Client: My target is a DUF2508 domain-containing protein from Peribacillus, possibly just one domain of it.

Target sequence: MFFRKKKRLRNEFNEALIEELEQLKRNWHNQKSLLEKSVDPSEEVIAQARLAEVKYFYLFREVKRRNVHIQR

Starting antibody Fv: VH: QVQLQESGPGLVKPSETLSVTCTVSGGSSDIRVYIWGWIRQPPGKGLEWIGSILYGDITHYNPSLKSRVTISVDTSKNQFSLKLSSVTAADTAVYYCARTAIVGDEDNPDDAVGFIDHWGQGTLVTVSS VL: DIQMTQSPSTLSASVGDSVTITCRASQSISNALAWYQQKPGKAPKLLIYKASTLQSGVPSRFSGSGSGTEFTLTISSLQPDDFATYYCQQDFGTLFTFGQGTKLEIK

The two are predicted to dock like this:
């Protein structure tokens, strides 16, 4: 009983991490698109694109460390 | 060039909280787009990573210290801070702040790496009765 | 948690020698390894990241190799400025660890 509950909670946690990683990747792609289309991008536009990139890779490395199977 | 400068009390009593602040100056980079970390070195000994923070309160701490560590950022002052609670003589060390760069490739995210590209000069904090 | 073990703890060498310092990880870290140089009373300085990528401004006599669990730092043709303590550091994920350090002393 306990062991099945514990395993299920870990799977739900992993699914939440994968979903968050996919959201971060989409946000990074959106921010890159905004930056690429800007003629004279402000420091804030540049910072938002870089922050999105850093968040994505930071979470990706944590997911990899936890040995979580990443679904596309 | 970016510069990191540690500041705080040089002497802390046992059982109290050690507090060190890092001020970031120079460079054109926004403090929000790097991972900021704390490393310590007891006199004559090796380096120990304490923890790191990314803007938005995304923190990771050394598991051996996690219950006692808080790292925070104040973007309005370009500062980030370390608090280490319930200190003992074993916490006597030089405390370094550090900037971590993340390098990655969207097509090969498994190749993403982090490394400390800038260190502060360090500040000695002594825990003494 | 990933432990990093350096060897040797102390290494004596002469100017002009070539030396090798080894770092071993308790589990595979792919190529997520950096090397730092520290002189007495100074902060560490980045030499190499991603196991083998030389940081800008670092002399080419420094080189790194390895992947998985075994990594080496090689310093060819030692200069007086190279006598220092060297640390490896893993960056696999979000929890970093340093090796114990290797002190390179003049013979």
């Amino acid at each position: 009983m306990f062991f099945r509950k514990k395993k299920r909670l870990r799977n739900e946690f992993n699914e939440a991490l994968i979903e968050e990683l996919e959201q971060l990747k989409r946000n990074w792609h959106n921010q890159k698109s905004l930056l690429e289309k800007s003629v004279d991008p402000s420091e804030e536009v540049i910072a938002q694109a870089r922050l999105a990139e850093v968040k994505y890779f930071y979470l990706f490395r944590e997911v990899k460390r936890r040995n979580v199977h990443i679904q596309r | 060039q970016v510069q990191l400068q540690e500041s705080g009390p040089g002497l802390v009593k046992p059982s109290e909280t050690l507090s060190v602040t890092c001020t970031v100056s120079g460079g054109s980079s926004d403090i929000r787009v790097y991972i900021w970390g704390w490393i310590r070195q007891p006199p004559g000994k090796g380096l120990e990573w304490i923890g790191s923070i990314l803007y938005g309160d995304i923190t990771h701490y050394n598991p051996s210290l996690k219950s006692r560590v808080t790292i925070s950022v104040d973007t309005s002052k370009n500062q980030f801070s370390l608090k280490l609670s319930s200190v003992t003589a074993a916490d006597t060390a030089v405390y370094y702040c550090a900037r971590t760069a993340i390098v990655g490739d969207e097509d090969n995210p498994d190749d993403a790496v982090g490394f400390i590209d800038h260190w502060g000069q360090g500040t000695l904090v002594t825990v003494s009765s | 948690d990933i432990q990093m073990t350096q060897s040797p703890s102390t290494l004596s060498a002469s100017v002009g020698d070539s030396v090798t310092i080894t770092c071993r990880a308790s589990q595979s870290i792919s190529n997520a390894l950096a090397w730092y140089q520290q002189k007495p009373g100074k902060a560490p300085k980045l030499l190499i990241y991603k196991a083998s990528t030389l940081q800008s401004g670092v002399p080419s006599r420094f080189s790194g190799s390895g992947s998985g669990t075994e990594f080496t730092l090689t310093i060819s043709s030692l200069q007086p400025d190279d006598f220092a303590t060297y640390y490896c550091q893993q960056d696999f994920g979000t929890l970093f660890t340093f090796g114990q350090g290797t002190k390179l002393e003049i013979k």

Where is the site?

Consultant: On a helical surface, where Leu51, Val54, Phe57, Tyr58 and Phe60 lie among charged residues. All structures and outcomes here are computed, not measured. Numbering is sequential along each chain, and residues without VH or VL belong to the target.

Client: Start with VH aspartate 30 to proline in CDR-H1, plus aspartate 105 to histidine and proline 109 to leucine in CDR-H3.

Consultant: The aspartates graze Ala47 and Phe57, respectively, and VH Pro109 rests on Phe60. The variant is a large predicted loss, with no reliable pose. Adding one proline and removing another may disturb both loops.

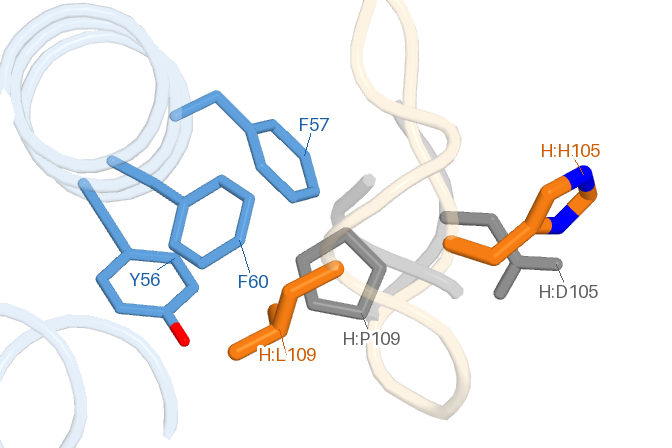
VH proline 109 to leucine and aspartate 105 to histidine near Tyr56, Phe57 and Phe60, with old side chains gray, new ones orange and the target blue. Only one of the repeated predictions is pictured each time, with dashes for its possible hydrogen bonds; the text counts only contacts that most of the models share.

Client: What about VH leucine 54 to phenylalanine and isoleucine 58 to leucine in CDR-H2, with VL phenylalanine 92 to leucine in CDR-L3?

Consultant: VH Leu54 touches Val54, Lys55 and Tyr58, VH Ile58 meets Tyr58, and VL Phe92 meets Lys64. This ranks higher and becomes the current lead. VH Phe54 additionally reaches Leu51, VH Leu58 keeps Tyr58, and VL Leu92 makes only glancing contact. Elsewhere, VH Tyr55 gains Lys55 and VL Asp91 forms a salt bridge with Arg61. The ring may cover the hydrophobic patch better, though the swaps share the credit.

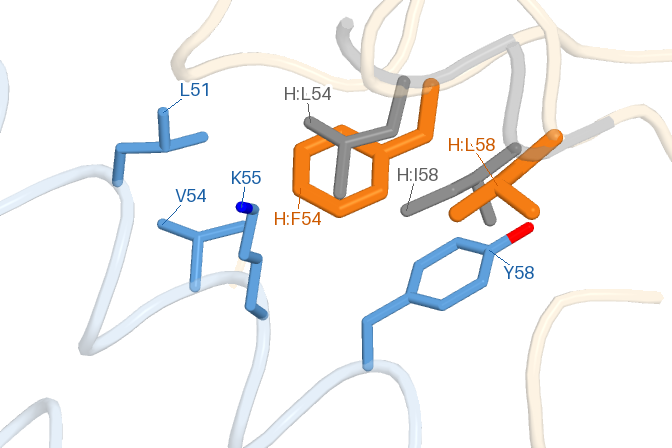
VH leucine 54 to phenylalanine and isoleucine 58 to leucine, with Leu51, Val54, Lys55 and Tyr58.

Client: And VH leucine 58 to isoleucine, VH histidine 60 to phenylalanine and VL leucine 92 to phenylalanine?

Consultant: VH Leu58 touches Tyr58, VH His60 in CDR-H2 hydrogen-bonds to Tyr58 and Glu62, and VL Leu92 skims Arg61, Lys64 and Arg65. The variant ranks far lower, without a trustworthy pose. Two swaps restore starting residues, so suspicion falls on VH Phe60, which cannot make those hydrogen bonds.

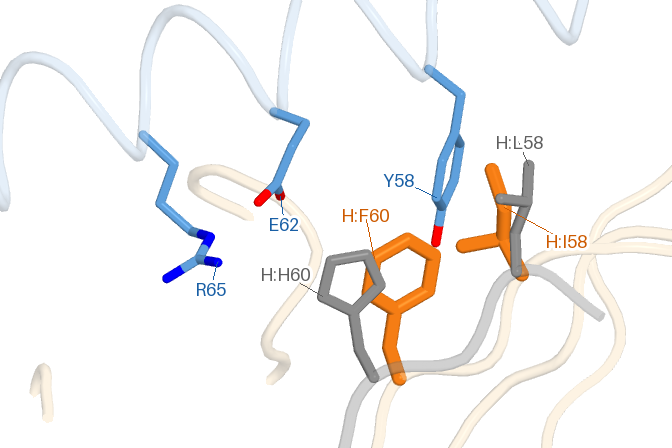
VH histidine 60 to phenylalanine and leucine 58 to isoleucine, with Tyr58, Glu62 and Arg65.

Client: Try VH leucine 58 to asparagine, VH isoleucine 102 to valine and VL glycine 93 to leucine.

Consultant: VH Leu58 lies against Tyr58. VH Ile102 in CDR-H3 touches Phe57 and Tyr58, its backbone bonding to Arg50, while VL Gly93's backbone bonds to Arg61. This is a predicted gain, and all three carry into the current lead. VH Asn58 keeps Tyr58, and VH Val102 keeps Arg50 while touching Val54 and Phe57. VL Leu93 nestles against Phe57, Tyr58 and Arg61, plausibly filling space that glycine leaves empty. VH Glu106 loses His29.

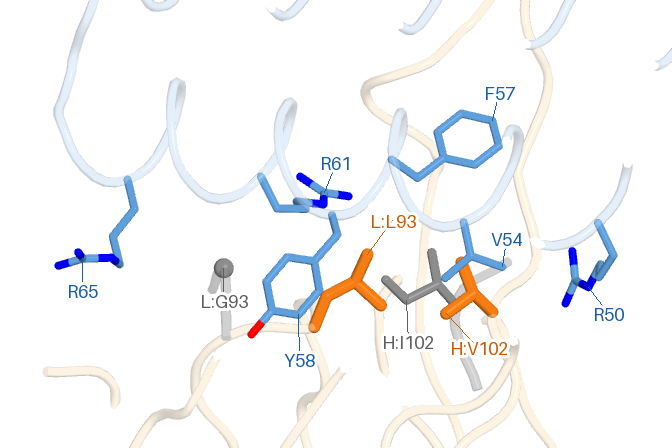
VH isoleucine 102 to valine and VL glycine 93 to leucine, with Arg50, Val54, Phe57, Tyr58 and Arg61.

Client: VH phenylalanine 54 to leucine, VH alanine 112 to tyrosine and VL leucine 92 to tryptophan?

Consultant: VH Phe54 spans Leu51, Val54, Lys55 and Tyr58, VH Ala112 in CDR-H3 touches Phe57 and Arg61, and VL Leu92 meets Arg61. The result is a much poorer predicted binder. VH Tyr112 adds a hydrogen bond to Glu53 and VL Trp92 keeps Arg61, but VH Leu54 loses Leu51 and VH Val102 loses Phe57. The added bulk may displace neighbors.

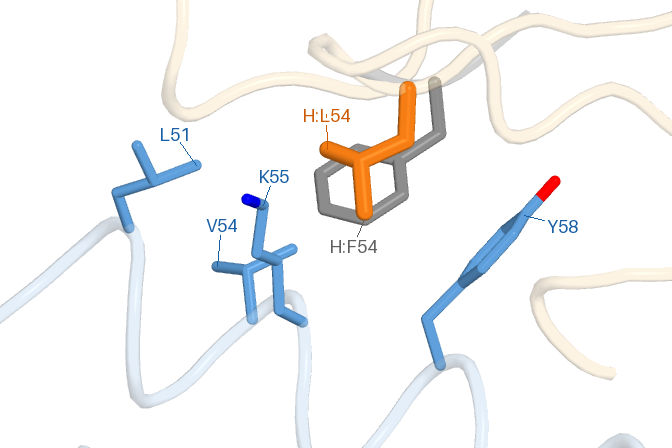
VH phenylalanine 54 to leucine, with Leu51, Val54, Lys55 and Tyr58.

Client: How about VH isoleucine 35 to valine, aspartate 105 to serine and proline 109 to leucine?

Consultant: VH Ile35 in CDR-H1 touches Tyr58, VH Asp105 grazes Phe57, and VH Pro109 sits against Tyr56, Phe57 and Phe60. It ranks lower. The replacements keep those contacts, but VH Asp110 leaves Phe60, perhaps because the loop needs proline's rigidity.

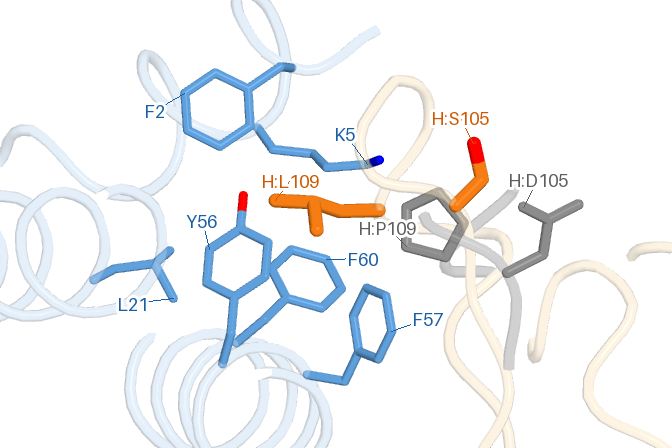
VH proline 109 to leucine and aspartate 105 to serine, with Tyr56, Phe57 and Phe60.

Client: VH glycine 104 to threonine, VH aspartate 105 to asparagine and VL leucine 93 to tryptophan?

Consultant: Both VH residues brush Phe57, the glycine also Glu53, while VL Leu93 contacts Phe57, Tyr58 and Arg61. By the model, this is less likely to bind. VH Thr104 hydrogen-bonds to Glu53 and VL Trp93 keeps leucine's partners, but VH Val102 loses Val54 and Phe57, suggesting crowding.

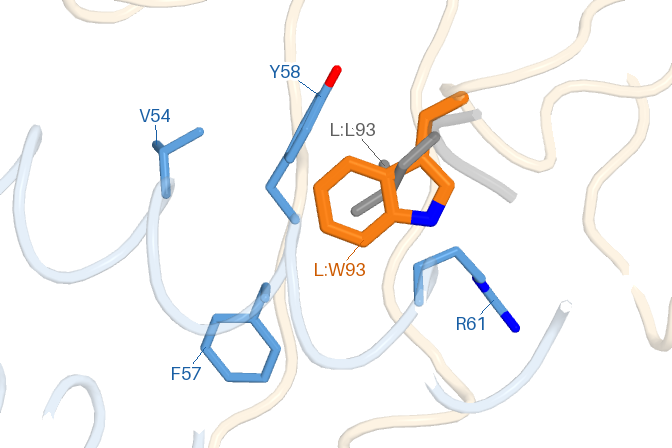
VL leucine 93 to tryptophan, with Val54, Phe57, Tyr58 and Arg61.

Client: Consider VH tyrosine 55 to methionine, VH aspartate 110 to glycine and VL leucine 93 to phenylalanine.

Consultant: VH Tyr55 covers Leu51 and Lys55. VH Asp110 touches Phe60 and Arg61 and forms a salt bridge with Lys64, and VL Leu93 lies against Phe57, Tyr58 and Arg61. The predicted loss is large. VH Met55 keeps its partners, but VH Gly110 offers only a backbone bond to Lys64, and VL Phe93 merely brushes Arg61. Losing both charge pairing and aromatic contacts probably hurts.

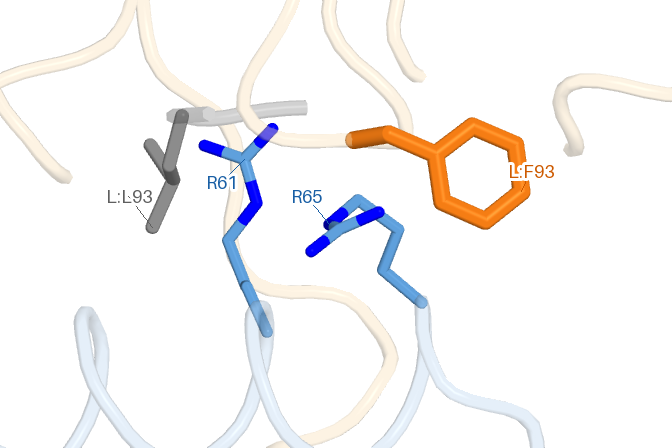
VL leucine 93 to phenylalanine near Arg61 and Arg65, with the old binder laid onto the new pose.

Client: VH histidine 60 to lysine, with VL leucine 92 to isoleucine and leucine 93 to tyrosine?

Consultant: VH His60 bonds to Tyr58 and Glu62, and both leucines touch Arg61, VL Leu93 also Phe57 and Tyr58. This is a poorer predicted binder. VH Lys60 pairs with Glu62 but loses Tyr58, VL Ile92 hardly reaches Arg61, and VL Tyr93 shifts to Lys64 and Arg65. The salt bridge apparently cannot repay the lost packing.

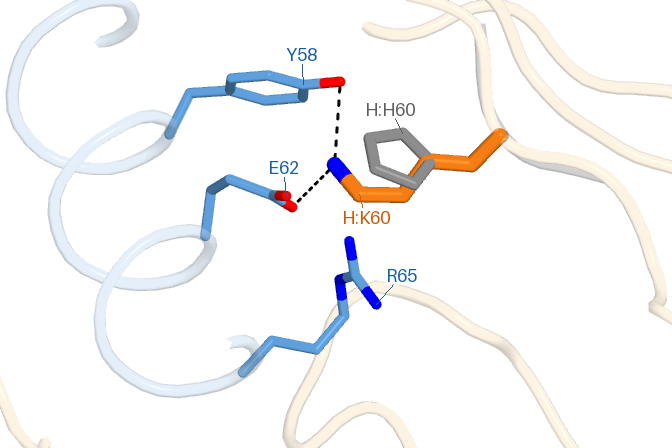
VH histidine 60 to lysine, with Tyr58, Glu62 and Arg65.

Client: VH asparagine 58 to isoleucine, histidine 60 to asparagine and aspartate 111 to tryptophan?

Consultant: The first two rest on Tyr58, with VH His60 bonding to it and Glu62, and VH Asp111 grazes Arg61. The variant ranks much lower. VH Ile58 and VH Trp111 change no contacts. VH Asn60 bonds to Tyr58 and Arg65, but gives up Glu62 and the packing against Tyr58, so polarity alone seems insufficient there.

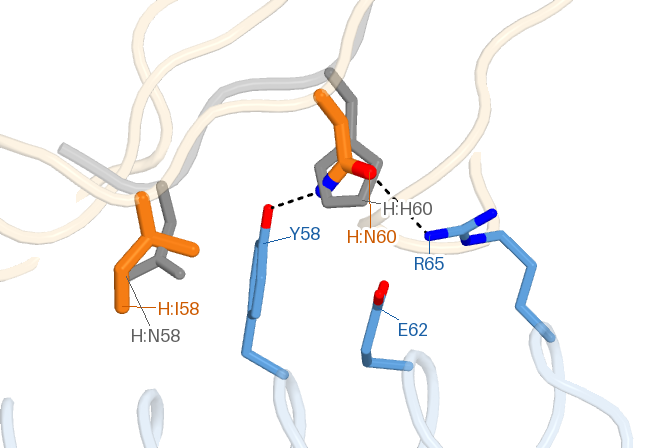
VH histidine 60 to asparagine and asparagine 58 to isoleucine, with Tyr58, Glu62 and Arg65.

Client: Take VH phenylalanine 54 to histidine, VH aspartate 105 to glycine and VL leucine 93 to glycine.

Consultant: VH Phe54 covers the patch around Val54, VH Asp105 skims Phe57, and VL Leu93 meets Phe57, Tyr58 and Arg61. That is a large predicted loss, and the placement is uncertain. Histidine may be too polar for the patch, and glycine removes leucine's packing surface.

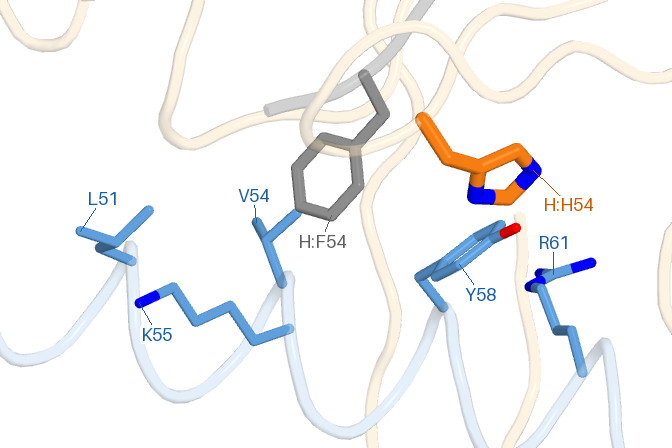
VH phenylalanine 54 to histidine, with Leu51, Val54, Lys55 and Tyr58.

Client: VH isoleucine 35 to proline, histidine 60 to tyrosine and valine 102 to isoleucine?

Consultant: The first two contact Tyr58, VH His60 also Glu62, and VH Val102 touches Arg50, Val54 and Phe57. This is far less likely to bind, by the model, and no dependable pose emerges. Earlier leads accommodate VH Ile102, so backbone strain from proline or tyrosine's bulk is more suspect.

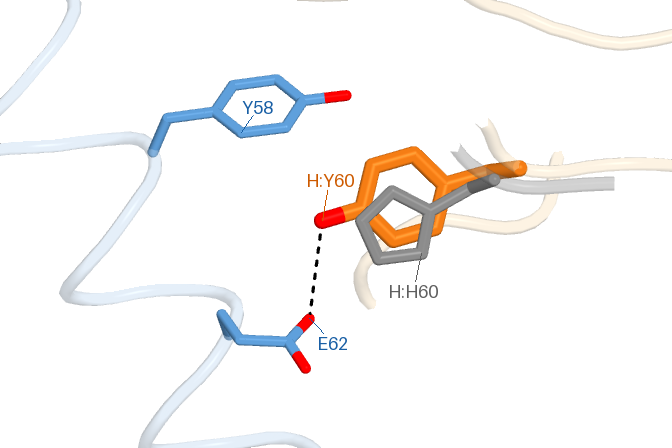
VH histidine 60 to tyrosine, with Tyr58 and Glu62.

Client: What of VH phenylalanine 54 to leucine, VH valine 102 to isoleucine and VL leucine 93 to glycine?

Consultant: Between them, the present residues cover Leu51, Val54, Phe57 and Tyr58. Restoring these starting residues gives a predicted loss. VH Leu54 keeps the same partners, but VH Tyr55 loses Lys55, VH Ile102 loses Val54, and VL Gly93 makes only faint contacts. Thinner hydrophobic packing seems to outweigh a regained salt bridge between VL Asp91 and Arg61.

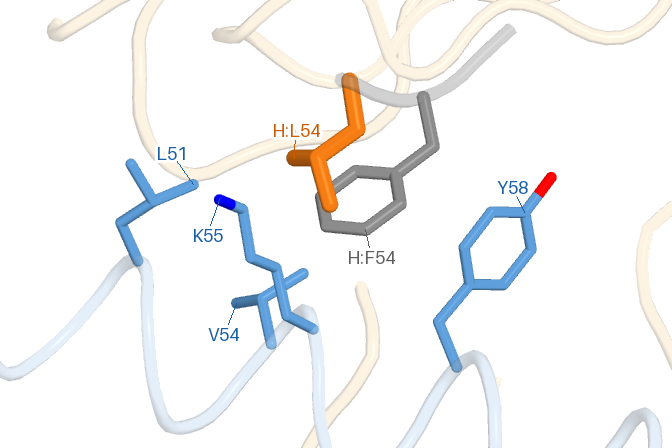
VH phenylalanine 54 to leucine, with Leu51, Val54, Lys55 and Tyr58.

Client: VH phenylalanine 54 to valine, tyrosine 55 to glutamine and histidine 60 to lysine?

Consultant: Both aromatics cover Leu51 and Lys55, and VH His60 links Tyr58 and Glu62. The variant ranks far lower, with no credible pose. Removing three rings probably strips CDR-H2 of much of its contact surface.

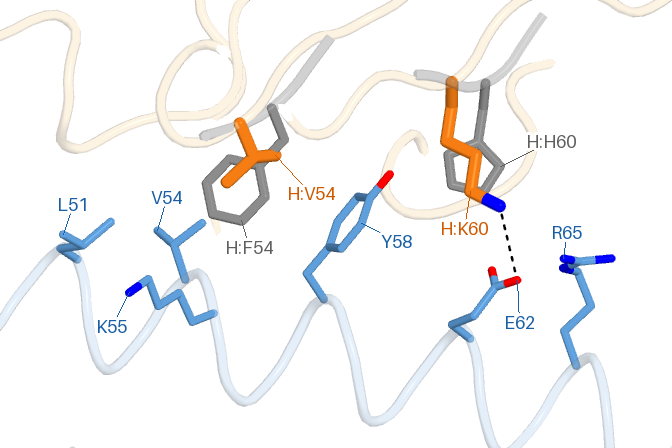
VH phenylalanine 54 to valine and histidine 60 to lysine, with Leu51, Val54, Lys55, Tyr58 and Glu62.

Client: VH isoleucine 35 to methionine, VH aspartate 110 to methionine and VL leucine 92 to tryptophan?

Consultant: VH Ile35 touches Tyr58, VH Asp110 pairs with Lys64, and VL Leu92 meets Arg61. This is a much poorer predicted binder, its position unresolved. Methionine cannot form the salt bridge, which may contribute.

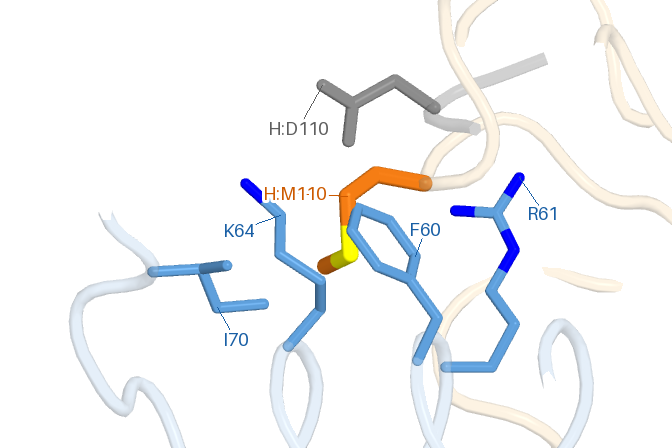
VH aspartate 110 to methionine near Phe60, Arg61 and Lys64, with the variant laid onto the earlier design's pose.

Client: VH histidine 60 to arginine, valine 102 to glutamine and alanine 112 to tyrosine?

Consultant: VH His60 bonds to Tyr58 and Glu62, while the other two sit against Phe57. A large predicted loss follows, without a convincing pose. All three replacements are bigger and may not fit.

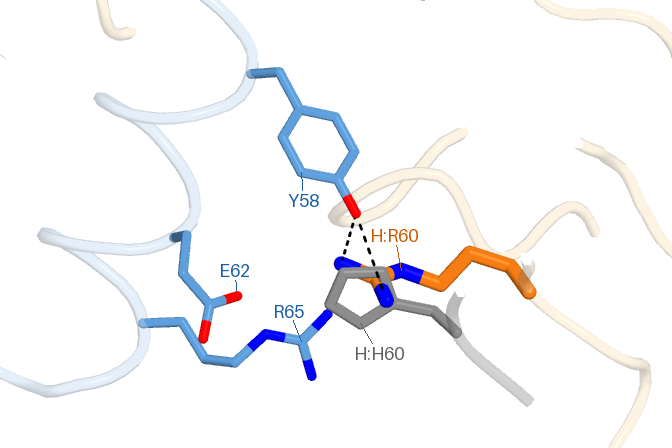
VH histidine 60 to arginine, with Tyr58, Glu62 and Arg65.

Client: VH serine 28 to asparagine, isoleucine 35 to phenylalanine and asparagine 58 to aspartate?

Consultant: VH Ser28 in CDR-H1 grazes Glu43, and the others touch Tyr58. The model finds this much less likely to bind and cannot place it reliably. Crowding or new charge beside Tyr58 could be responsible, but there are no contacts to check.

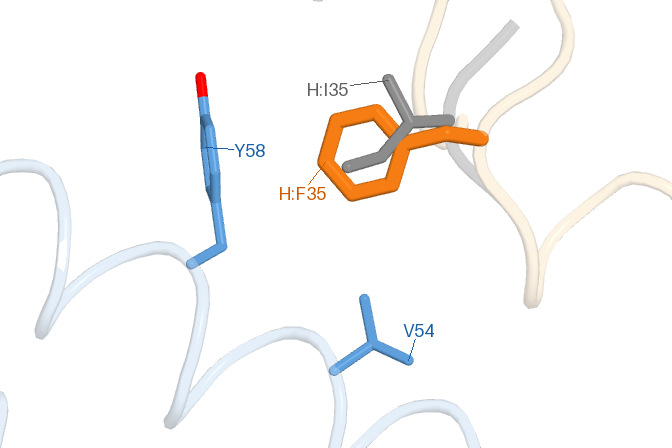
VH isoleucine 35 to phenylalanine, with Val54 and Tyr58.

Client: Which design is best overall?

Consultant: The current lead, carrying VH Phe54, Asn58 and Val102 with VL Leu92 and Leu93. It is a far better predicted binder than the start, with a moderately confident interface.

Its sequence: VH: QVQLQESGPGLVKPSETLSVTCTVSGGSSDIRVYIWGWIRQPPGKGLEWIGSIFYGDNTHYNPSLKSRVTISVDTSKNQFSLKLSSVTAADTAVYYCARTAVVGDEDNPDDAVGFIDHWGQGTLVTVSS VL: DIQMTQSPSTLSASVGDSVTITCRASQSISNALAWYQQKPGKAPKLLIYKASTLQSGVPSRFSGSGSGTEFTLTISSLQPDDFATYYCQQDLLTLFTFGQGTKLEIK

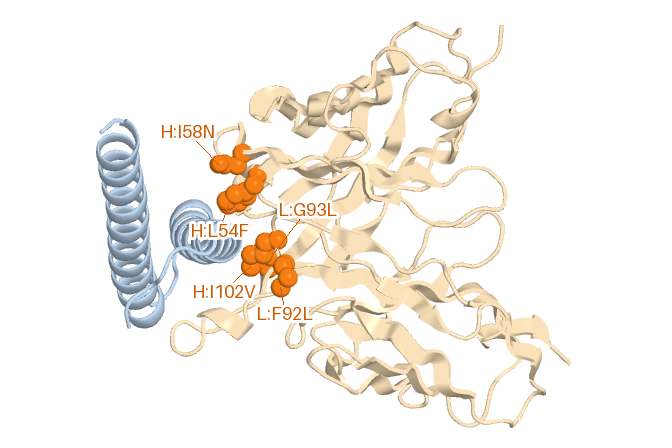
The final complex, with the target pale blue, the binder pale orange and changed side chains as orange spheres.

Client: So what does this target want?

Consultant: The predictions favor close hydrophobic packing over Leu51, Val54, Phe57 and Tyr58: aromatics at VH 54 and 55, isoleucine at VH 35, compact residues at VH 102 and 112, proline at VH 109 and leucine at VL 93. They also favor VH His60, which both packs on Tyr58 and bonds to it and Glu62. Around that core, the modelled salt bridges join VH Arg32 to Glu44, VH Glu106 to Lys32 and VH Asp110 to Lys64.

They disfavor replacing VH His60 or VH Asp110, adding prolines to CDR-H1, and putting large rings at VH 112 or VL 92 and 93. Since the swaps come in groups, each single-position preference remains an inference.